# Designing a nanobody against a bacterial four helix bundle protein

The target is a bacterial four helix bundle protein: MSVKEFEELEIWKLARELTNKIYHITSADAVFKDPGLKSQLRRASVSIMSNISEGFERDGKLEFIHFLSMAKGSCGEVRCQLYVALDNKYIKEQIINELIDNFRKLSSMISNLMKYLRNSNLKGIKYKKFN

The starting nanobody, numbered sequentially along its chain: EVQLVESGGGLVQPGGSLRLSCAASGFKFSGAYMSWVRQAPGKGLEWIGRIGVLGFIKYNPSLKSLVTISRDNSKNTLYLQMNSLRAEDTATYYCAKAQSPEPGTDDVSDLDYWGQGTTVTVSS

The predicted pose of the binder on its target:
Amino acid sequence: MSVKEFEELEIWKLARELTNKIYHITSADAVFKDPGLKSQLRRASVSIMSNISEGFERDGKLEFIHFLSMAKGSCGEVRCQLYVALDNKYIKEQIINELIDNFRKLSSMISNLMKYLRNSNLKGIKYKKFN
Amino acid sequence: EVQLVESGGGLVQPGGSLRLSCAASGFKFSGAYMSWVRQAPGKGLEWIGRIGVLGFIKYNPSLKSLVTISRDNSKNTLYLQMNSLRAEDTATYYCAKAQSPEPGTDDVSDLDYWGQGTTVTVSS
């Protein structure tokens, strides 16, 4: 992985795209009648993005791994909340299934980056680009 | 009745590009997961990828760098863009869908409805 900015990370790009989808589906006033769940879904999805960004900016391998772990936790939180939305029929099944699949993919991609970082000689994420 | 009709195949030079289309009818296209599959002469079926209702795409990892799947729900049309074509990309290309609303597996096993196919030949 050769990145200078967190916006270049594939995990961040996918997290942003998924967060946009969460905002769009929770804006359907006639169907999504649960402001508490709406708020929880939006907060958890944004937390994925912000944990990735914060971990990247803190310039330390172990600290980045820690923040990636928190981002991965937020992926699980969103998946849990999507099942609640499914069971209450707030969102169509095919949309929920696609979202769950992609949050699971994002979680796997985060896990793979954490494994890469644990097994590497890098002292900080910003150093991997120089040579 | 579900109908899938591929078009855009033909002869193309190595290194060239081609966009295939799949015209869909007889079902709610915007609510369906759609797949592309190919079959080279004398070979088995090879799943290329799937596009979901929100537009997320999953590709066969071995083909990810070669293809781009897209959809236009206003035209009920699925697309496969292929670039930097090689002789081994010579195949019949099919669009397909499952009956299930689930995304399905990352292969051809869950695909229930198929088009007739369009043939792409990569040759000088």

Every structure and effect described here is a computed prediction, and none comes from a binding measurement.

## The CDR2 loop and its neighbours

Round 1 mutates the binder's Phe56 to Trp. This CDR2 phenylalanine lies against target residues Glu17, Leu18, Lys21, Glu98 and Asn102, and its backbone hydrogen bonds to Glu98. Predicted affinity falls sharply. The variant has no reliably modelled binding position, so we can only infer that the larger indole does not fit between the target's helices.

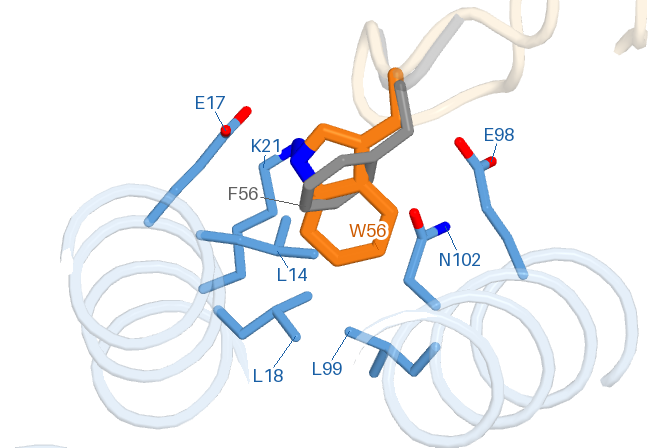
Phe56 to Trp, with the old side chain in gray, the new one in orange, and target residues including Leu18, Lys21 and Glu98 in blue. The close-ups each come from a single predicted structure, whose polar contacts are dashed; the text follows the consensus of the predictions, so the two can differ.

Round 2 returns to the start and changes Val53 to Thr and Phe56 to Tyr. Val53 rests on the target's Gln94 and Ile95 and, like Phe56, makes a backbone hydrogen bond to Glu98. The variant is predicted to bind more weakly. Its placement is uncertain, but each mutation introduces a hydroxyl, which may be costly to bury without a partner.

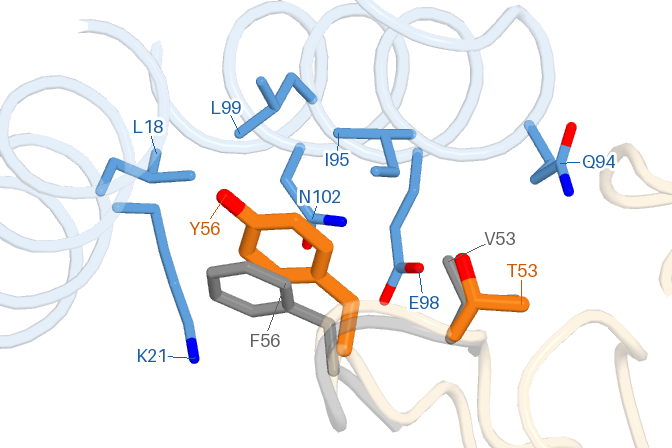
Phe56 to Tyr and Val53 to Thr, overlaid on the earlier pose near target Lys21, Ile95 and Glu98.

Round 3 combines Gly31 to Val in CDR1 with Leu54 to Tyr. Gly31 only grazes the target's Gln94. Leu54 nestles against target Ile95, Glu98 and Leu99, while its backbone hydrogen bonds to Lys21 and Glu98. The pair is expected to reduce affinity. No dependable complex emerges; tyrosine may be too long and polar for leucine's niche.

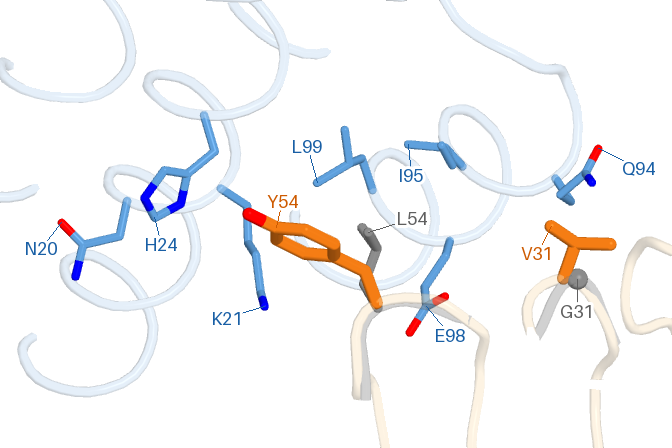
Leu54 to Tyr and Gly31 to Val, overlaid on the earlier pose near target Gln94, Ile95 and Leu99.

Round 4 tests Tyr33 to Trp and Glu102 to Met. Tyr33, in CDR1, leans on the target's Gln94 and Glu98 and hydrogen bonds to the backbone there. Glu102, in CDR3, sits near the target's similarly charged Glu93. Predicted affinity drops steeply, and the geometry is unresolved. Removing a repulsion should help, so suspicion falls on tryptophan, which is bulkier than tyrosine and lacks its hydroxyl.

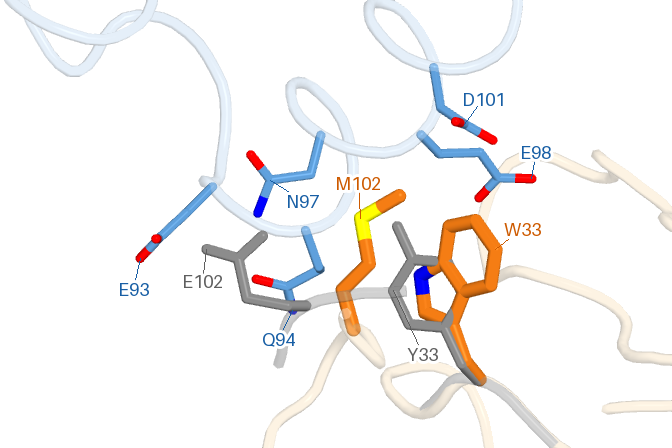
Tyr33 to Trp and Glu102 to Met, overlaid on the earlier pose near target Glu93, Gln94 and Glu98.

Round 5 changes Gly31 to Arg, beside the target's Gln94, and Val53 to Ala, over Gln94 and Ile95. Together they are predicted to impair binding severely. The new contacts are uncertain. Alanine could leave a cavity, and arginine could be repelled by the target's nearby Lys92.

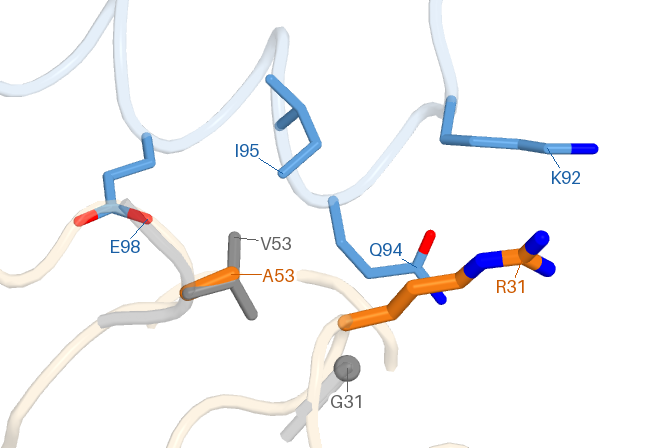
Val53 to Ala and Gly31 to Arg, with target Lys92, Gln94 and Ile95.

Round 6 mutates Phe56 to Glu, replacing the ring that lies among the target's Glu17, Leu18, Lys21 and Glu98. This variant is predicted to bind far more weakly and cannot be placed with confidence. Glutamate gives up aromatic packing and brings a negative charge near acidic residues, costs that probably outweigh any attraction to Lys21.

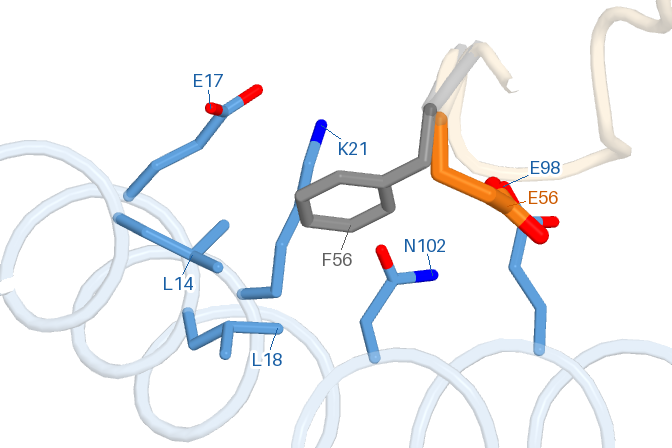
Phe56 to Glu, overlaid on the earlier pose near target Glu17, Lys21 and Glu98.

## The charged edge at target Lys92 and Glu93

Round 7, still working from the start, changes Gly31 to Asp, where glycine makes only glancing contact with the target's Gln94. Predicted affinity rises, making this the best design so far. Asp31 forms a salt bridge with the target's Lys92 and settles against Gln94. Because the mutation comes alone, the gain belongs to it, most likely through this pairing of opposite charges.

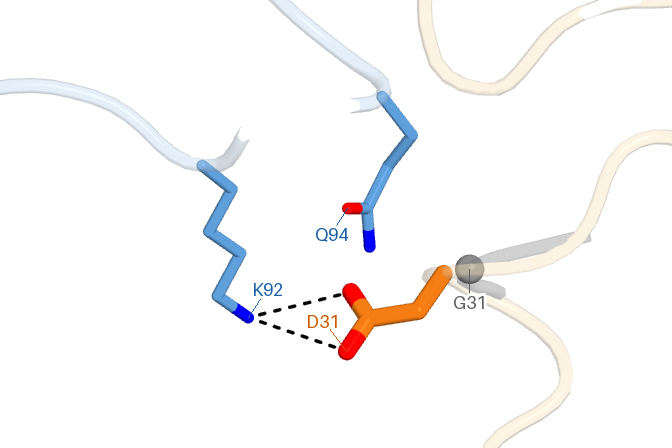
Gly31 to Asp, with target Lys92 and Gln94.

Round 8 keeps Asp31 and adds Lys28 to Thr and Glu102 to Lys. Each old residue faces a like charge: Lys28 is near target Lys92, and Glu102 is near target Glu93, though here it also hydrogen bonds to Asn97. The pair is expected to enhance affinity, and both mutations are carried forward. Thr28 makes no lasting contact, Lys102 just brushes Asn97, and the binder's Pro101 now rests on Glu93. Relief of repulsion is a plausible cause, although we cannot divide the credit.

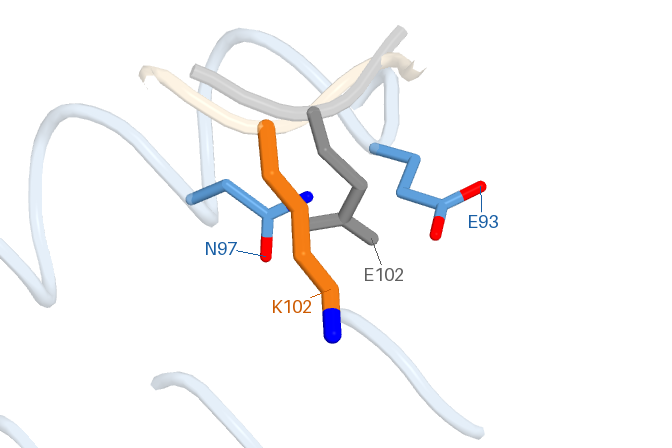
Glu102 to Lys, with target Glu93 and Asn97.

Round 9 introduces Ile57 to Thr, Gln99 to Lys and Lys102 to Arg. The first two positions have no consistent contact with the target, and Lys102 lightly touches its Asn97. The variant is predicted to bind more tightly and becomes the best design so far. Arg102 forms a salt bridge with target Glu93 and lies along Asn97, while Thr57 and Lys99 stay out of steady contact. The bridge is a tempting explanation, but this round does not isolate it.

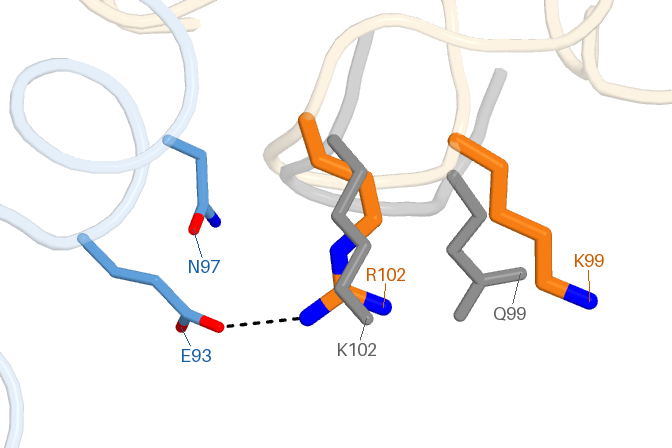
Lys102 to Arg and Gln99 to Lys, with target Glu93 and Asn97.

## The loops around target Asn97 and Glu98

Round 10 changes Val53 to Leu, Leu54 to Asn and Phe56 to Val. The original trio covers the target's Leu18, Ile95 and Leu99 and holds Glu98 through backbone hydrogen bonds. Predicted affinity falls a long way, and no trustworthy arrangement is found. Although two replacements remain hydrophobic, all three change shape or polarity, which probably spoils the loop's fit.

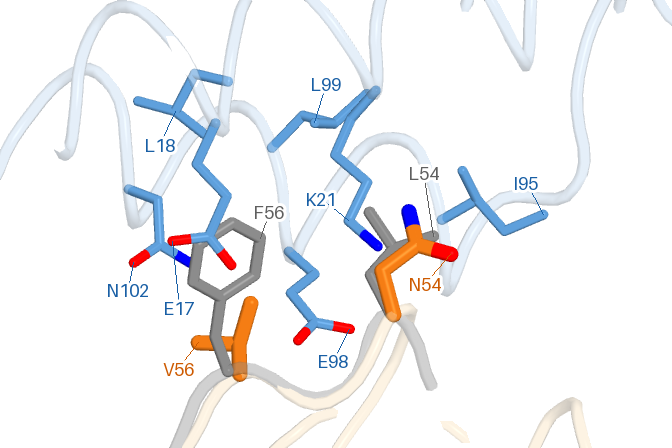
Phe56 to Val and Leu54 to Asn, overlaid on the earlier pose near target Leu18, Ile95 and Leu99.

Round 11 tries Arg102 to Lys and Thr105 to Ser. Arg102 pairs with the target's Glu93 and touches Asn97, whereas Thr105 has no stable contact. Predicted affinity is essentially unchanged, so the round 9 design stays. Lys102 still lies against Asn97 but lacks the salt bridge. The bridge therefore seems dispensable, and round 9 may owe something to the binder's Thr57 or Lys99 in a way the contacts do not explain.

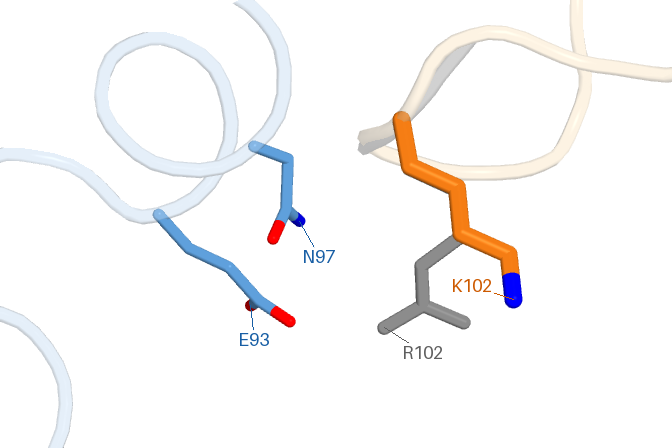
Arg102 to Lys, with target Glu93 and Asn97.

Round 12 mutates Tyr33 to Leu and Val53 to Met, two residues that engage the target's Gln94 and Glu98. The combination is expected to reduce affinity greatly. Met53 preserves valine's contacts, but Leu33 loses tyrosine's. In CDR3, Pro101 lets go of target Glu93 and Asn97, and Pro103 leaves Glu98. This points to the missing tyrosine, which may also support the neighbouring loop.

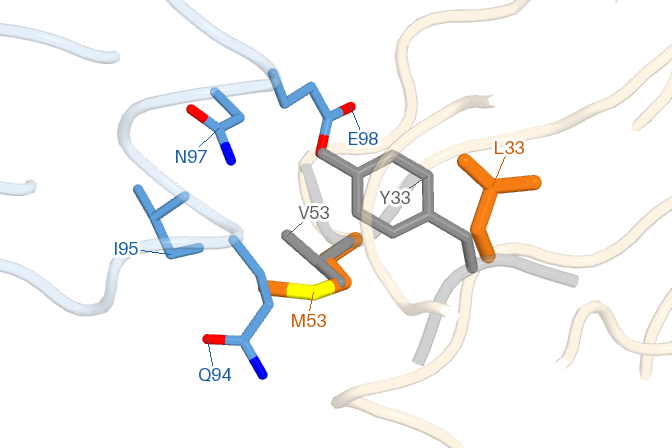
Val53 to Met and Tyr33 to Leu, with target Gln94, Ile95 and Glu98.

Round 13 makes three mutations: Gly55 to Lys, Arg102 to Asn and Pro103 to Arg. Gly55 skims the target's Glu98, Arg102 bridges to Glu93, and Pro103 sits against Asn97, Glu98 and Asp101. Binding is predicted to be much weaker. Arg103 gains a salt bridge to Asp101 but gives up proline's packing, Asn102 offers only a backbone hydrogen bond to Asn97, and Lys55 hardly reaches Glu98. The binder's Tyr33 and Pro101 also lose some packing. A new charge pair apparently cannot repay a looser fit.

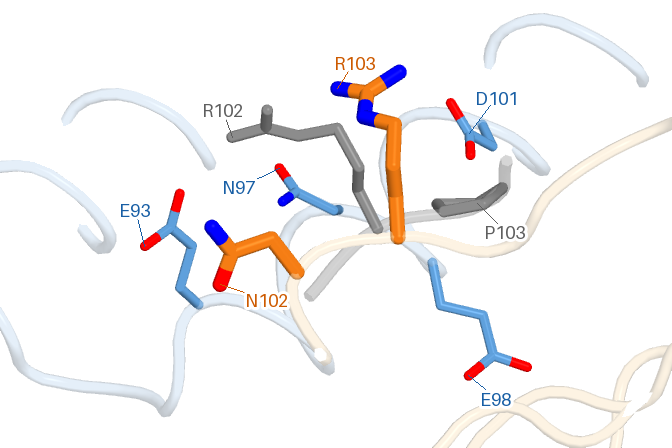
Pro103 to Arg and Arg102 to Asn, with target Glu93, Asn97 and Asp101.

## CDR1 and CDR2 over target Gln94 and Ile95

Round 14 tests Leu54 to Tyr alone, replacing the side chain tucked against the target's Ile95, Glu98 and Leu99. Predicted affinity plunges, and the modelled complex is unreliable. Unlike round 3, this variant isolates the substitution. The site probably suits a compact, branched hydrocarbon better than a long, flat ring with a polar tip.

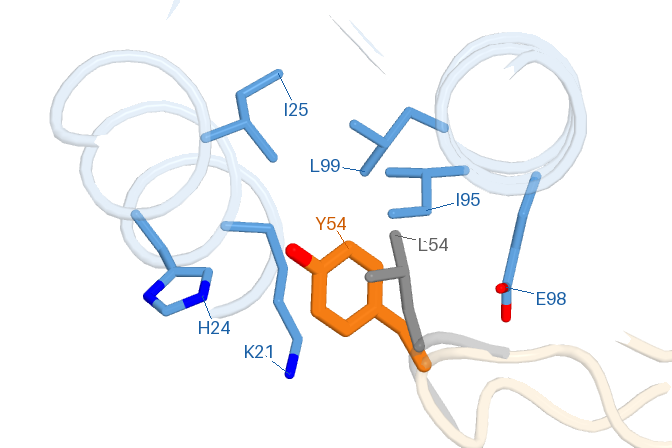
Leu54 to Tyr, with target Lys21, Ile95 and Leu99.

Round 15 changes Tyr33 to Ser, exchanging the residue that packs and hydrogen bonds at the target's Gln94 and Glu98. This is predicted to impair binding greatly. Ser33 has no steady contact, and the binder's Pro103 slips off Glu98. A new salt bridge from the binder's Arg50 to target Asp101 and a backbone hydrogen bond from Gly55 to Glu98 do not compensate. A hydroxyl seems of little use without the ring that carries it to the helix.

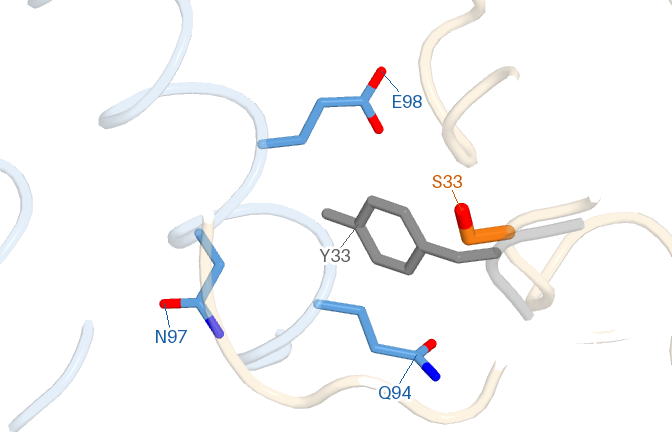
Tyr33 to Ser, with target Gln94, Asn97 and Glu98.

Round 16 combines Asp31 to His, Tyr33 to Ser and Val53 to Gln. All three originals touch the target's Gln94, and Asp31 also pairs with Lys92. The variant is predicted to bind far more weakly, with no well-defined position. Serine at 33 is already damaging alone, so we learn little about the other two mutations.

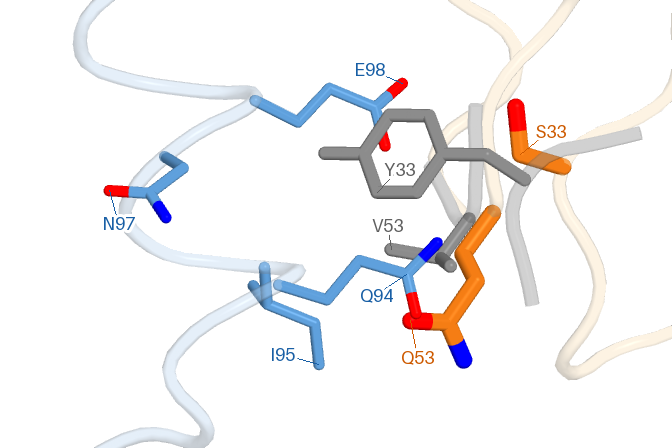
Val53 to Gln and Tyr33 to Ser, with target Gln94, Ile95 and Glu98.

Round 17 tries Tyr33 to His, Leu54 to Asn and Phe56 to Tyr, altering three side chains that surround the target's Glu98. A large fall in affinity is predicted. The new contacts cannot be assigned, but each replacement is more polar than the original, which plausibly weakens hydrophobic packing.

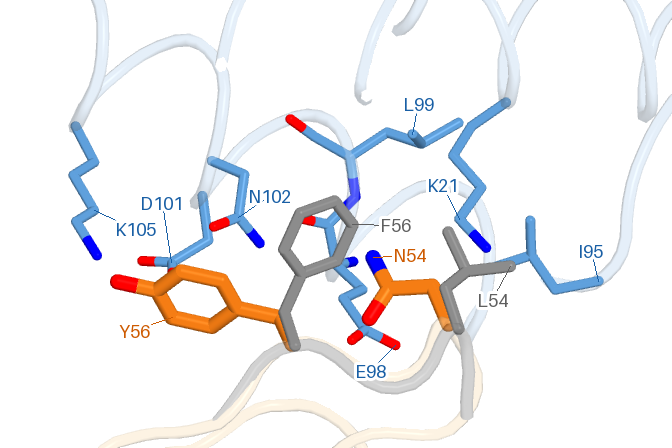
Phe56 to Tyr and Leu54 to Asn, overlaid on the earlier pose near target Lys21, Glu98 and Leu99.

Round 18 mutates Val53 to Lys, Leu54 to Arg and Gly55 to Asn. Val53 and Leu54 cover the target's Ile95, and Gly55 is in marginal contact with Glu98. These mutations are expected to reduce affinity sharply, and no convincing complex results. Positive charges might seem suited to Glu98, but CDR2 hydrogen bonds to it through the backbone. The new charged side chains would probably face hydrophobic surface instead.

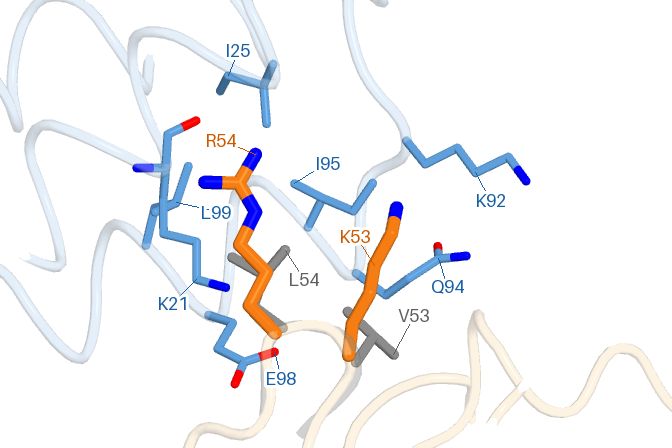
Leu54 to Arg and Val53 to Lys, overlaid on the earlier pose near target Ile95, Glu98 and Leu99.

## The interface as a whole

The best design overall comes from round 9 and is predicted to bind far more tightly than the start. It carries Lys28 to Thr, Gly31 to Asp, Ile57 to Thr, Gln99 to Lys and Glu102 to Arg, and its interface is modelled with confidence.

Its sequence is: EVQLVESGGGLVQPGGSLRLSCAASGFTFSDAYMSWVRQAPGKGLEWIGRIGVLGFTKYNPSLKSLVTISRDNSKNTLYLQMNSLRAEDTATYYCAKAKSPRPGTDDVSDLDYWGQGTTVTVSS

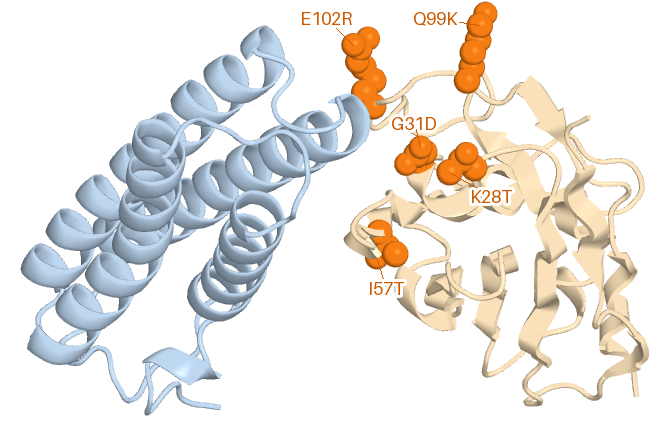
The final complex, with the target in pale blue, the binder in pale orange and the side chains that differ from the start as orange spheres.

The predictions favor a closely fitted centre built from the binder's Tyr33, Val53, Leu54 and Phe56. Position 33 calls for tyrosine, whose ring and hydroxyl engage the helix at target Gln94 and Glu98. Positions 53 and 54 suit branched hydrophobic side chains over target Ile95 and Leu99, and position 56 suits a plain phenyl ring beside Leu18 and Lys21, while the CDR2 backbone holds Glu98. Changes in size, polarity or charge are disfavored here, although Val53 is never tested alone. In CDR3, the favored design keeps Pro101 and Pro103 against the helix.

At the edge, the predictions favor complementary charges: aspartate at binder position 31 opposite target Lys92, and either arginine or lysine at 102 near target Glu93. They argue against leaving like charges face to face, as at the starting positions 28 and 102, and against sacrificing close packing to gain a salt bridge.